The target was a putative SnoaL-like enzyme from Streptomyces, thought to catalyze aldol condensation. Its binding site combined a short helix, neighboring loops and several strand residues, which together presented leucine and aromatic side chains within a polar, partly charged rim. The binder was an antibody Fv, with residues numbered sequentially along each of its chains, VH and VL.

Target sequence: MSTPEQNRELVLTAFDTLFGKRDYEAAQEFWSEDYRQHSRHIPPGREGLFDLVRALPATLRYDNQLAVAEGDYVMLYGRYSGTGDAAAVVADVVHVENGRLTEHWDVWEDEASRAESASGLPMFGDHFPPDRAG

Starting Fv: VH: EVQLVESGGGLVQPGGSLKLSCAASGFTLSDYIMNWVRQAPGKGLEWVARITSKDFKYDTYYADSVKDRFTISRDDSKNTAYLQMNNLKTEDTAVYYCAREVVTDGLVYIYWGQGTLVTVSS VL: QTVVTQEPSLTVSPGGTVTLTCGSSTGSSFFLALANWVQQKPGQAPRGLIGSASNKFSGTPARFSGSLLGGKAALTLSGVQPEDEAEYYCLLPGARDLVFGGGTKLTVL

A model of the two together, with the target as the first chain:
């Protein structure tokens, strides 16, 4: 039985393995065979997730700003970039069971530039992205 | 040579049934997600149904307009996908295409068959 | 429900340049990186031109290029030919479906 702290570290390591290293064989040890996702963008199952990552440019990058765990859930606030135009700021929720990622939810929003920001403060980190080409 | 050939279209009365086939050659069908897409006369393309590959456990999905009336299936020994259409309505009149979804090395792209016409009229 | 939006029609002179756009109704334009462009001439089956926003299918003429621009996917034809008169569909592979735009009728005059 894993602690919330162990779940947090497991999920961060899994995300780096898949999105950072793009090591699909190693990533299979983190995502369960019965993995399910509720994303409006990701095809079903573990294989759907891996195929989506394969379809995205090799420059894809994930950066994590915050990861918190409660019980068997880990919530992440992060940023996906490297697809050619806008980065996305994403909240991910992941369920962990028996040392594996079993279920996932997300919310996606385009990262706002300074011109797009109502608050004048960045959505991610300390710096605004450059204005969109256009 | 990779090909998709649809067949089984024709004229049918409302309430009737028809089964479409999509014969694949030049690739192993079980490795790919397959879709049926239709185009009513003078209209755009409309997604109908999807069956996933072996790696995705052959899950099936349907547009709301055809759910509970249409069934997508595949017979991997014949390298053929099917669309069973029951309780047909006049609004189902369209050219039906099968479409192969390919995901490889940073690419997603869709390959199309030539289509088969289904006409539902009294 | 994702909606894919395209210009209903565009006109271009032979030899001219035109850009077709494809927008998504989701909260993020990130997945337009997966957009496909499909050509359909009257009475013919659809034919893939571009996959994953910018990658040409085999046989796609060099005058066609795909890109991501201003939160949209874009198909640019440079040096348009009369045979390019067709309907052009943008589509996004979704989690469970394929989502088509309404198509852009390109007229070459």
């Amino acid at each position: 039985m894993s602690t919330p702290e162990q779940n947090r570290e497991l999920v961060l390591t899994a995300f780096d393995t898949l999105f950072g290293k793009r090591d699909y064989e190693a990533a299979q040890e983190f995502w369960s065979e019965d993995y399910r996702q509720h994303s409006r963008h990701i095809p079903p199952g573990r294989e759907g997730l891996f195929d989506l990552v394969r379809a995205l440019p090799a420059t894809l990058r994930y950066d994590n700003q915050l990861a918190v765990a409660e019980g068997d859930y880990v919530m992440l606030y992060g940023r996906y970039s490297g697809t050619g135009d806008a980065a996305a700021v994403v909240a991910d929720v992941v369920h962990v069971e028996n040392g594996r990622l079993t279920e996932h939810w997300d919310v996606w929003e385009d990262e706002a530039s300074r011109a797009e920001s109502a608050s004048g403060l960045p959505m991610f980190g300390d710096h605004f992205p450059p204005d969109r080409a256009g | 040579e990779v090909q998709l050939v649809e067949s089984g279209g024709g004229l049918v009365q409302p309430g009737g049934s028809l089964k479409l086939s999509c014969a694949a050659s030049g690739f192993t069908l079980s490795d790919y997600i397959m879709n049926w897409v239709r185009q009513a006369p003078g209209k755009g393309l409309e997604w109908v149904a999807r069956i996933t590959s072996k790696d995705f456990k052959y899950d099936t999905y349907y547009a709301d307009s055809v759910k509970d009336r249409f069934t997508i299936s595949r017979d991997d020994s014949k390298n053929t996908a099917y669309l069973q259409m029951n309780n047909l309505k006049t609004e189902d009149t369209a050219v039906y295409y099968c479409a192969r979804e390919v995901v490889t090395d940073g690419l997603v792209y869709i390959y199309w068959g030539q289509g088969t016409l289904v006409t539902v009229s009294s | 429900q994702t909606v894919v939006t395209q210009e209903p029609s565009l006109t271009v002179s032979p030899g001219g340049t035109v850009t077709l756009t494809c927008g998504s109704s989701t909260g993020s334009s990130f997945f337009l990186a997966l957009a496909n462009w499909v050509q359909q001439k009257p009475g013919q089956a659809p034919r893939g031109l571009i996959g994953s926003a910018s990658n040409k299918f085999s046989g796609t003429p060099a005058r066609f290029s795909g890109s991501l621009l201003g939160g949209k996917a874009a198909l640019t034809l440079s040096g348009v030919q009369p045979e390019d008169e067709a309907e052009y569909y943008c589509l996004l592979p979704g989690a469970r479906d394929l989502v088509f735009g309404g198509g852009t009728k390109l007229t070459v005059l």

All structures were computed, and the changes in binding drawn from them are predictions that no experiment has checked.

In the starting design, which served as the first lead, VL CDR-L1 placed Phe30, Phe31 and Leu34 against the nonpolar part of the site, while VL Ser28 and Ser29 hydrogen-bonded to target Asp110. VH met the helix through CDR-H2 and CDR-H3. Each mutant was made from the current lead and compared with it.

## Mutant 1: VH Val108 and VL Phe30

The pair VH p.Val108Ile + VL p.Phe30Gln was predicted to be deleterious. VH Val108 had rested on target Ala55, and VL Phe30 had lain among target Leu56, Leu60, Tyr80, Thr83, Ala88 and Trp108. The mutant could not be placed reliably on the target. A polar amide probably suited that largely hydrophobic pocket poorly, although the effects of the two substitutions could not be separated.

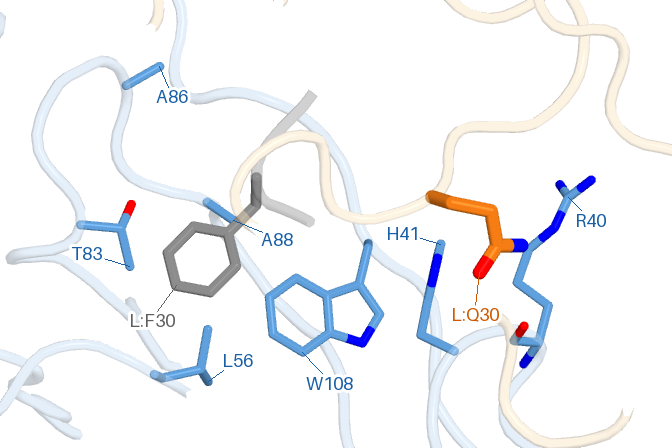
VL p.Phe30Gln is overlaid on the lead's pose, with the old side chain gray, the new one orange and target residues, including Leu56, Thr83 and Trp108, blue. Throughout, dashed lines are the polar contacts of just the one model drawn; the discussion ignores those that don't recur across predictions.

## Mutant 2: VL Phe31

A deleterious effect was predicted for VL p.Phe31Trp. The phenylalanine had fitted against target His41, Leu52 and Trp108. No dependable model of the new complex emerged, but since tryptophan is also aromatic, the size or shape of its indole was a likely difficulty.

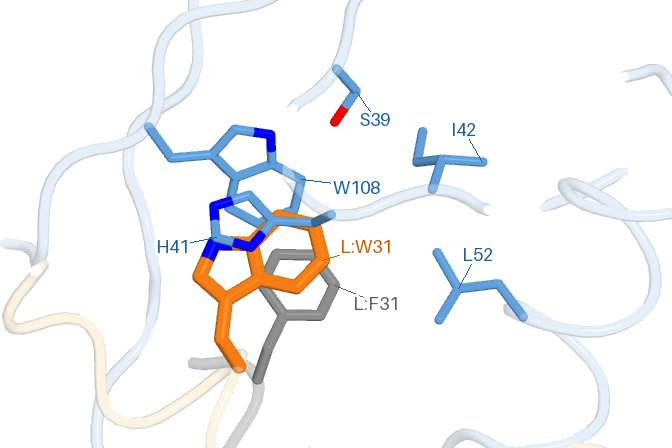
VL p.Phe31Trp is superimposed on the lead's pose beside target His41, Leu52 and Trp108.

## Mutant 3: VL Phe30

VL p.Phe30Leu was predicted to be deleterious. The binding geometry became uncertain, leaving the leucine's contacts unknown. Hydrophobicity alone seemed insufficient, perhaps because a smaller, branched side chain could not span the pocket from target Leu56 to Trp108 as the flat ring had.

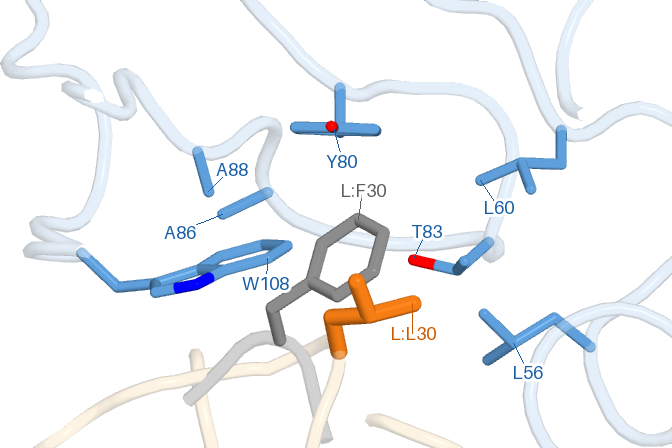
VL p.Phe30Leu is laid onto the lead's pose among target Leu56, Leu60, Tyr80 and Trp108.

## Mutant 4: VL Phe30

For VL p.Phe30Tyr, the predicted effect was deleterious, and the starting design remained the current lead. Tyrosine retained the ring that had met target Leu60 and Tyr80, yet gave no trustworthy bound structure. Its hydroxyl may have lacked either room or a hydrogen-bonding partner in the pocket.

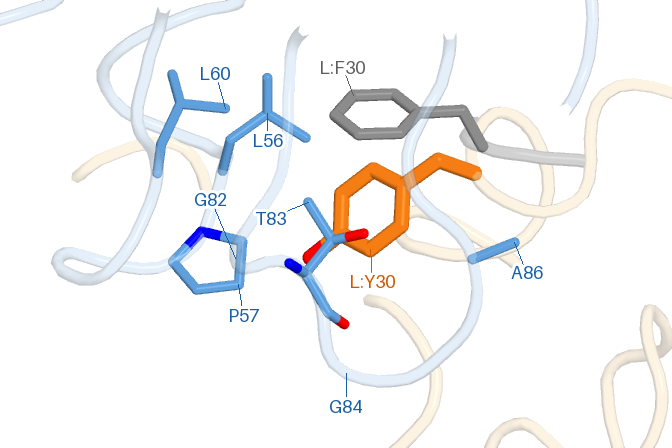
VL p.Phe30Tyr is overlaid on the lead's pose near target Leu56, Pro57, Leu60 and Thr83.

## Mutant 5: VH Leu107

VH p.Leu107Gly was predicted to be strongly beneficial, and this mutant became the current lead. The CDR-H3 leucine had only grazed target Arg54 and Ala55, whereas glycine formed a main-chain hydrogen bond with the Ala55 backbone. VL Ser52 also gained a hydrogen bond to that backbone. Removing a bulky, little-used side chain probably let the loop settle against the helix, helped by the wider range of backbone angles open to glycine.

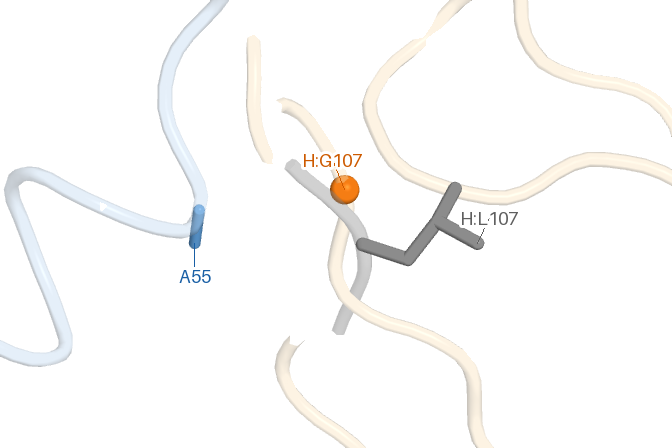
VH p.Leu107Gly is shown beside target Ala55.

## Mutant 6: VL Phe30

Repeated in the new lead, VL p.Phe30Tyr was predicted to be strongly deleterious. Phe30 had kept the same pocket partners, and tyrosine again left the complex poorly defined. The change in CDR-H3 had evidently not made the hydroxyl easier to accommodate.

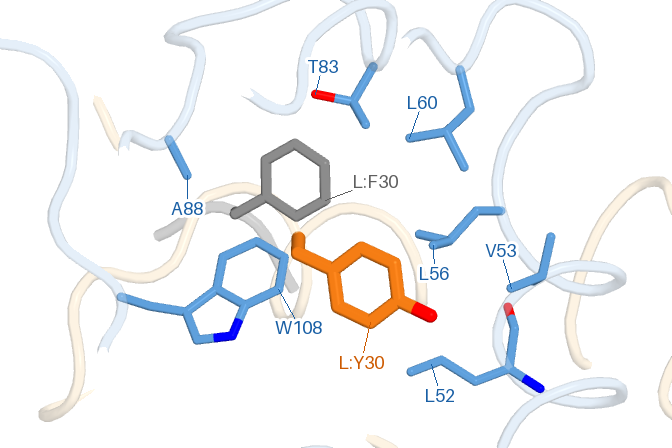
VL p.Phe30Tyr is superimposed on the lead's pose among target Leu52, Leu56, Leu60 and Trp108.

## Mutant 7: VL Phe30 and Phe31

Together, VL p.Phe30Ile + VL p.Phe31Leu were predicted to be strongly deleterious. Both rings had touched target Trp108, with Phe30 also reaching Tyr80 and Phe31 reaching His41 on the target. The aliphatic pair yielded no reliable placement. Loss of aromatic packing was a plausible cause, though this mutant did not show how much each position contributed.

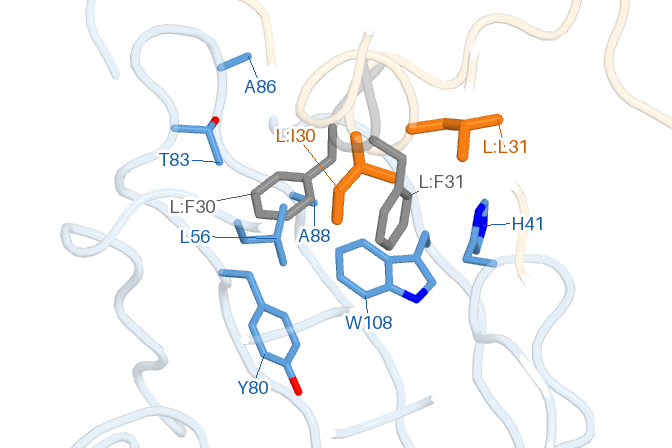
VL p.Phe30Ile + VL p.Phe31Leu are laid onto the lead's pose near target His41, Leu56, Tyr80 and Trp108.

## Mutant 8: VL Leu34

A strongly deleterious effect was predicted for VL p.Leu34Tyr. In the current lead, the leucine nestled against target Leu52, Ala55 and Leu56. The mutant's contacts could not be assigned, but a longer, rigid phenol may have crowded this nonpolar patch, next to the backbone hydrogen bonds at target Ala55.

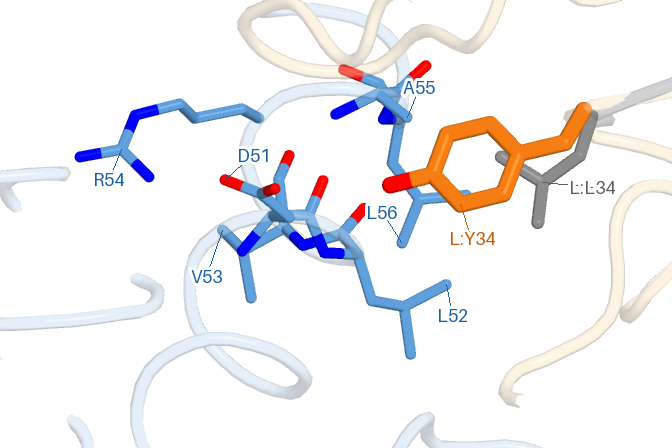
VL p.Leu34Tyr is overlaid on the lead's pose along target Asp51 to Leu56.

## Mutant 9: VL Phe30

On its own, VL p.Phe30Ile was predicted to be strongly deleterious. Even with VL Phe31 intact, no convincing bound arrangement was found. Isoleucine, shorter and branched near the backbone, presumably could not reproduce the ring's broad contact with target Leu60, Tyr80 and Trp108.

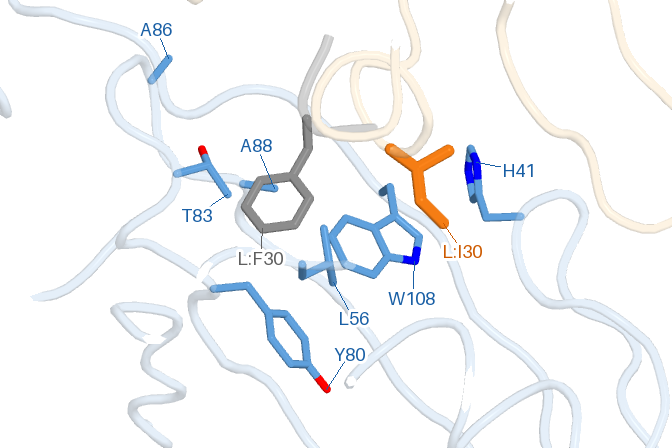
VL p.Phe30Ile is superimposed on the lead's pose beside target Leu56, Tyr80, Thr83 and Trp108.

## Mutant 10: VL Ser52

The substitution VL p.Ser52Val was predicted to be deleterious. The CDR-L2 serine had hydrogen-bonded to the backbone of target Ala55, which valine, lacking a hydroxyl, merely brushed. VH Val108 also lost its packing against Ala55. A new contact between VL Phe30 and target Ser81 apparently did not make up for these losses.

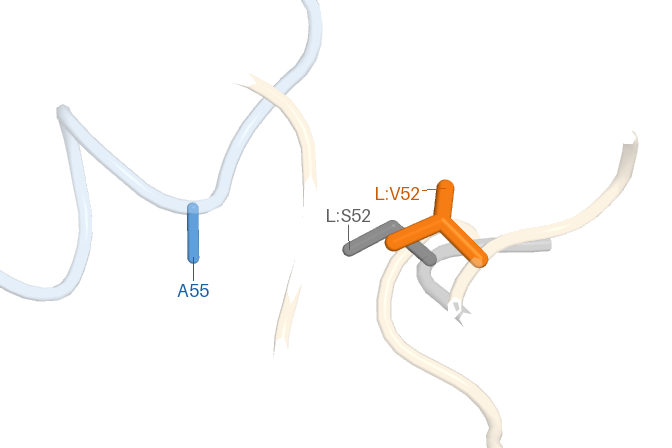
VL p.Ser52Val is shown next to target Ala55.

## Mutant 11: VH Gly107 and VL Phe31

The combination VH p.Gly107Pro + VL p.Phe31Asn was predicted to be strongly deleterious. The glycine had bonded to the backbone of target Ala55, and the phenylalanine had covered target His41, Leu52 and Trp108. The new model was too uncertain to interpret. Proline restricts the backbone and lacks an amide hydrogen, while asparagine offers little nonpolar surface, so either could have been responsible.

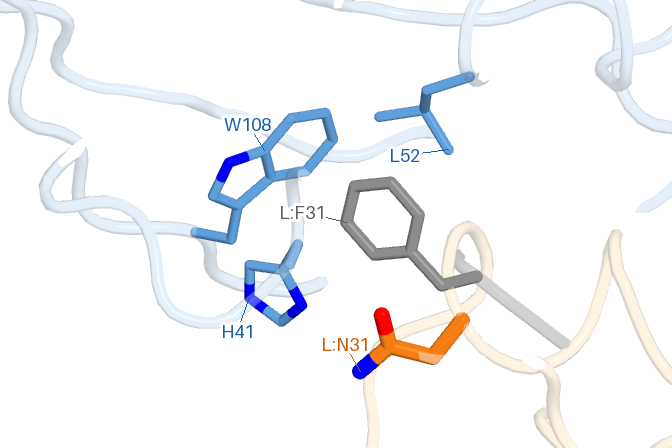
VL p.Phe31Asn is laid onto the lead's pose with target His41, Leu52 and Trp108.

## Mutant 12: VH Thr104

A beneficial effect was predicted for VH p.Thr104Glu, which joined VH Gly107 in the current lead. Threonine and glutamate both made only marginal contact with target Arg54 and Ala55, so direct contacts did not explain the gain. Elsewhere, VH Asp105 acquired a hydrogen bond and packing with target Tyr24, and VL Ala33 met target Pro57. The substitution may have acted indirectly by adjusting how CDR-H3 sat.

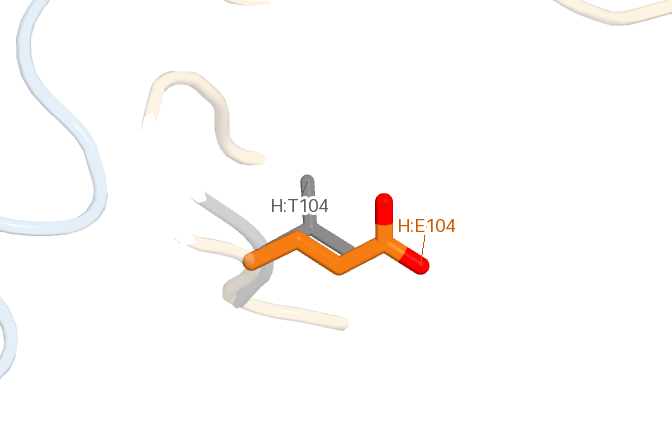
VH p.Thr104Glu is shown with no target residue near enough to be drawn.

## Mutant 13: VH Val103

VH p.Val103Ile was predicted to be neutral and was not retained. Both side chains lay against target Asp51, Arg54 and Ala55. This face of the helix seemed to have room for an extra carbon but offered it no new partner.

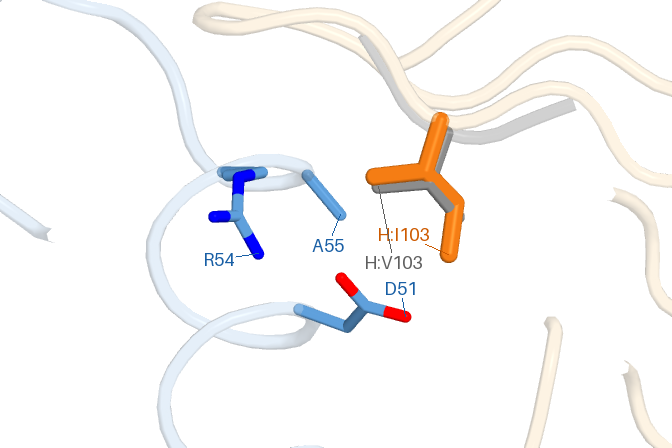
VH p.Val103Ile is shown against target Asp51, Arg54 and Ala55.

## Mutant 14: VH Asp55

The predicted effect of VH p.Asp55Leu was neutral, leaving the current lead unchanged. Aspartate had made no consistent target contact, whereas leucine leaned on target Glu47. VL Leu68 and Gly71 gained contacts with target Asp85, but VH Asp105 lost its packing against target Tyr24, as did VL Phe30 against target Ala87. These gains and losses may have offset one another.

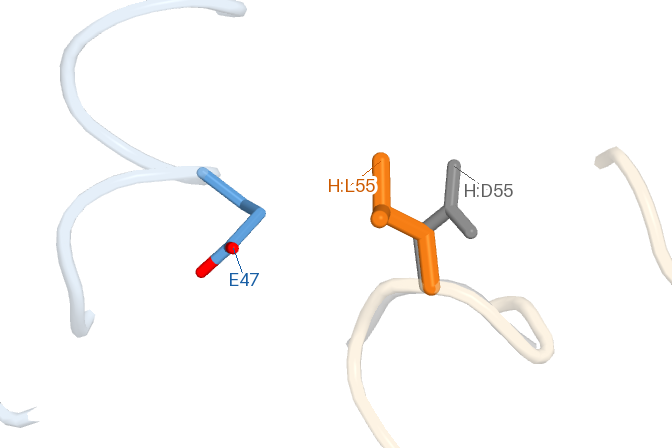
VH p.Asp55Leu is shown beside target Glu47.

## Mutant 15: VL Phe30 and Ser52

VL p.Phe30Tyr + VL p.Ser52Arg was predicted to be strongly deleterious. It altered both the ring in the hydrophobic pocket and the serine bonded to target Ala55, and no credible complex resulted. Tyrosine had already been unfavorable alone, so the part played by the bulky arginine remained unknown.

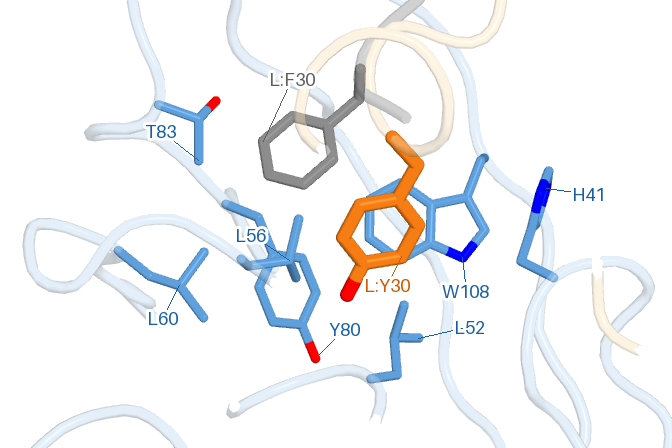
VL p.Phe30Tyr is overlaid on the lead's pose among target Leu56, Leu60, Tyr80 and Trp108.

## Mutant 16: VL Ser28

A neutral result was predicted for VL p.Ser28Asp, and it was not carried forward. The serine's hydrogen bond to target Asp110 gave way to a salt bridge with target Arg40. The backbone of VL Gly27 took up a bond to Asp110, and VL Phe30 reached target Ser81. This part of the rim appeared to accept either polar arrangement.

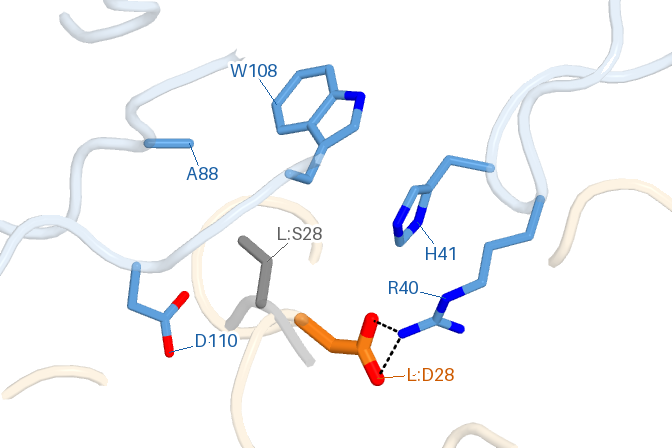
VL p.Ser28Asp is shown with target Arg40, His41, Trp108 and Asp110.

## Mutant 17: VH Asp55 and Phe56

The pair VH p.Asp55Lys + VH p.Phe56Ser was predicted to be beneficial, and both entered the current lead. Unlike the aspartate, lysine lay along target Glu47 and formed a salt bridge with it, despite the nearby positive charge of target Arg54. Phenylalanine had covered target Glu47, Gly48 and Asp51, while serine scarcely reached Glu47.

VL Arg96 gained contact with target Pro44, and VL Ala33 lost target Pro57. The other shifts, at target Asp85, Tyr24 and Ala87, matched those of the neutral VH p.Asp55Leu. The salt bridge was therefore a plausible source of the gain, but neither substitution was tested alone.

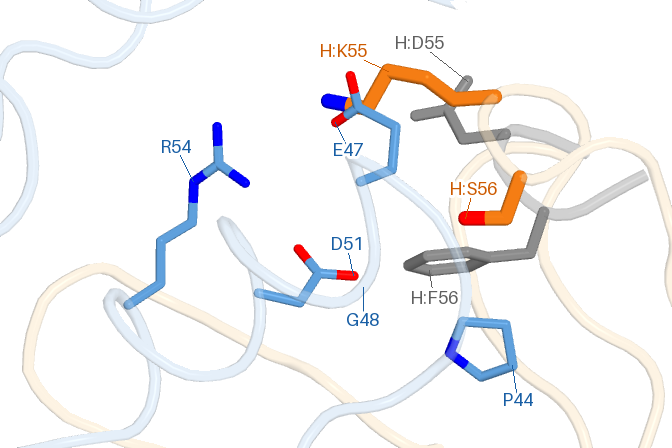
VH p.Asp55Lys + VH p.Phe56Ser are shown near target Pro44, Glu47, Asp51 and Arg54.

## The resulting design and the site's preferences

Mutant 17 was the best design overall, with predicted binding far better than that of the start. It carried VH p.Asp55Lys + p.Phe56Ser + p.Thr104Glu + p.Leu107Gly and an unchanged VL.

Final Fv: VH: EVQLVESGGGLVQPGGSLKLSCAASGFTLSDYIMNWVRQAPGKGLEWVARITSKKSKYDTYYADSVKDRFTISRDDSKNTAYLQMNNLKTEDTAVYYCAREVVEDGGVYIYWGQGTLVTVSS VL: QTVVTQEPSLTVSPGGTVTLTCGSSTGSSFFLALANWVQQKPGQAPRGLIGSASNKFSGTPARFSGSLLGGKAALTLSGVQPEDEAEYYCLLPGARDLVFGGGTKLTVL

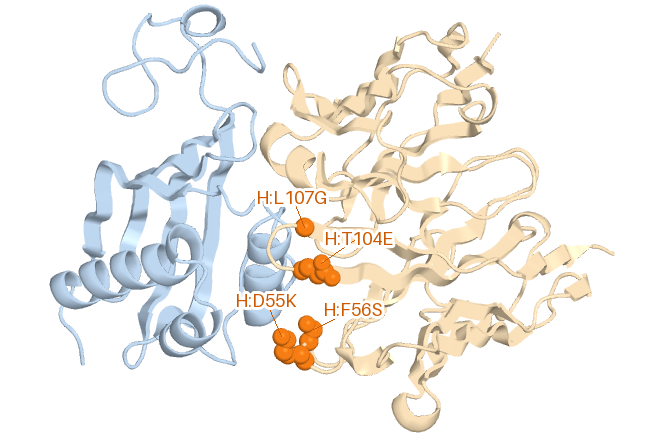
The whole final complex is shown with the target pale blue, the binder pale orange and the side chains that differ from the start as orange spheres.

The predictions favored a hydrophobic core of VL Phe30, Phe31 and Leu34, set against the surface around target Leu52, Leu56 and Trp108. Along the helix they favored small residues able to bond to the target backbone: serine at VL 52, bonded to Ala55, and glycine at VH 107, which in the final model joined VH Gly106 in bonding to Arg54. Valine and isoleucine served equally at VH 103.

At the rim, the preferred design had glutamate at VH 104, with neighboring Asp105 engaging target Arg22 and Tyr24, and paired VH Lys55 with Ser56 opposite target Glu47. VL 28 accepted serine or aspartate. The changes to avoid, by these predictions, were aliphatic or polar replacements of VL Phe30, even tyrosine, larger side chains at VL 31 and 34, and loss of the hydroxyl at VL 52.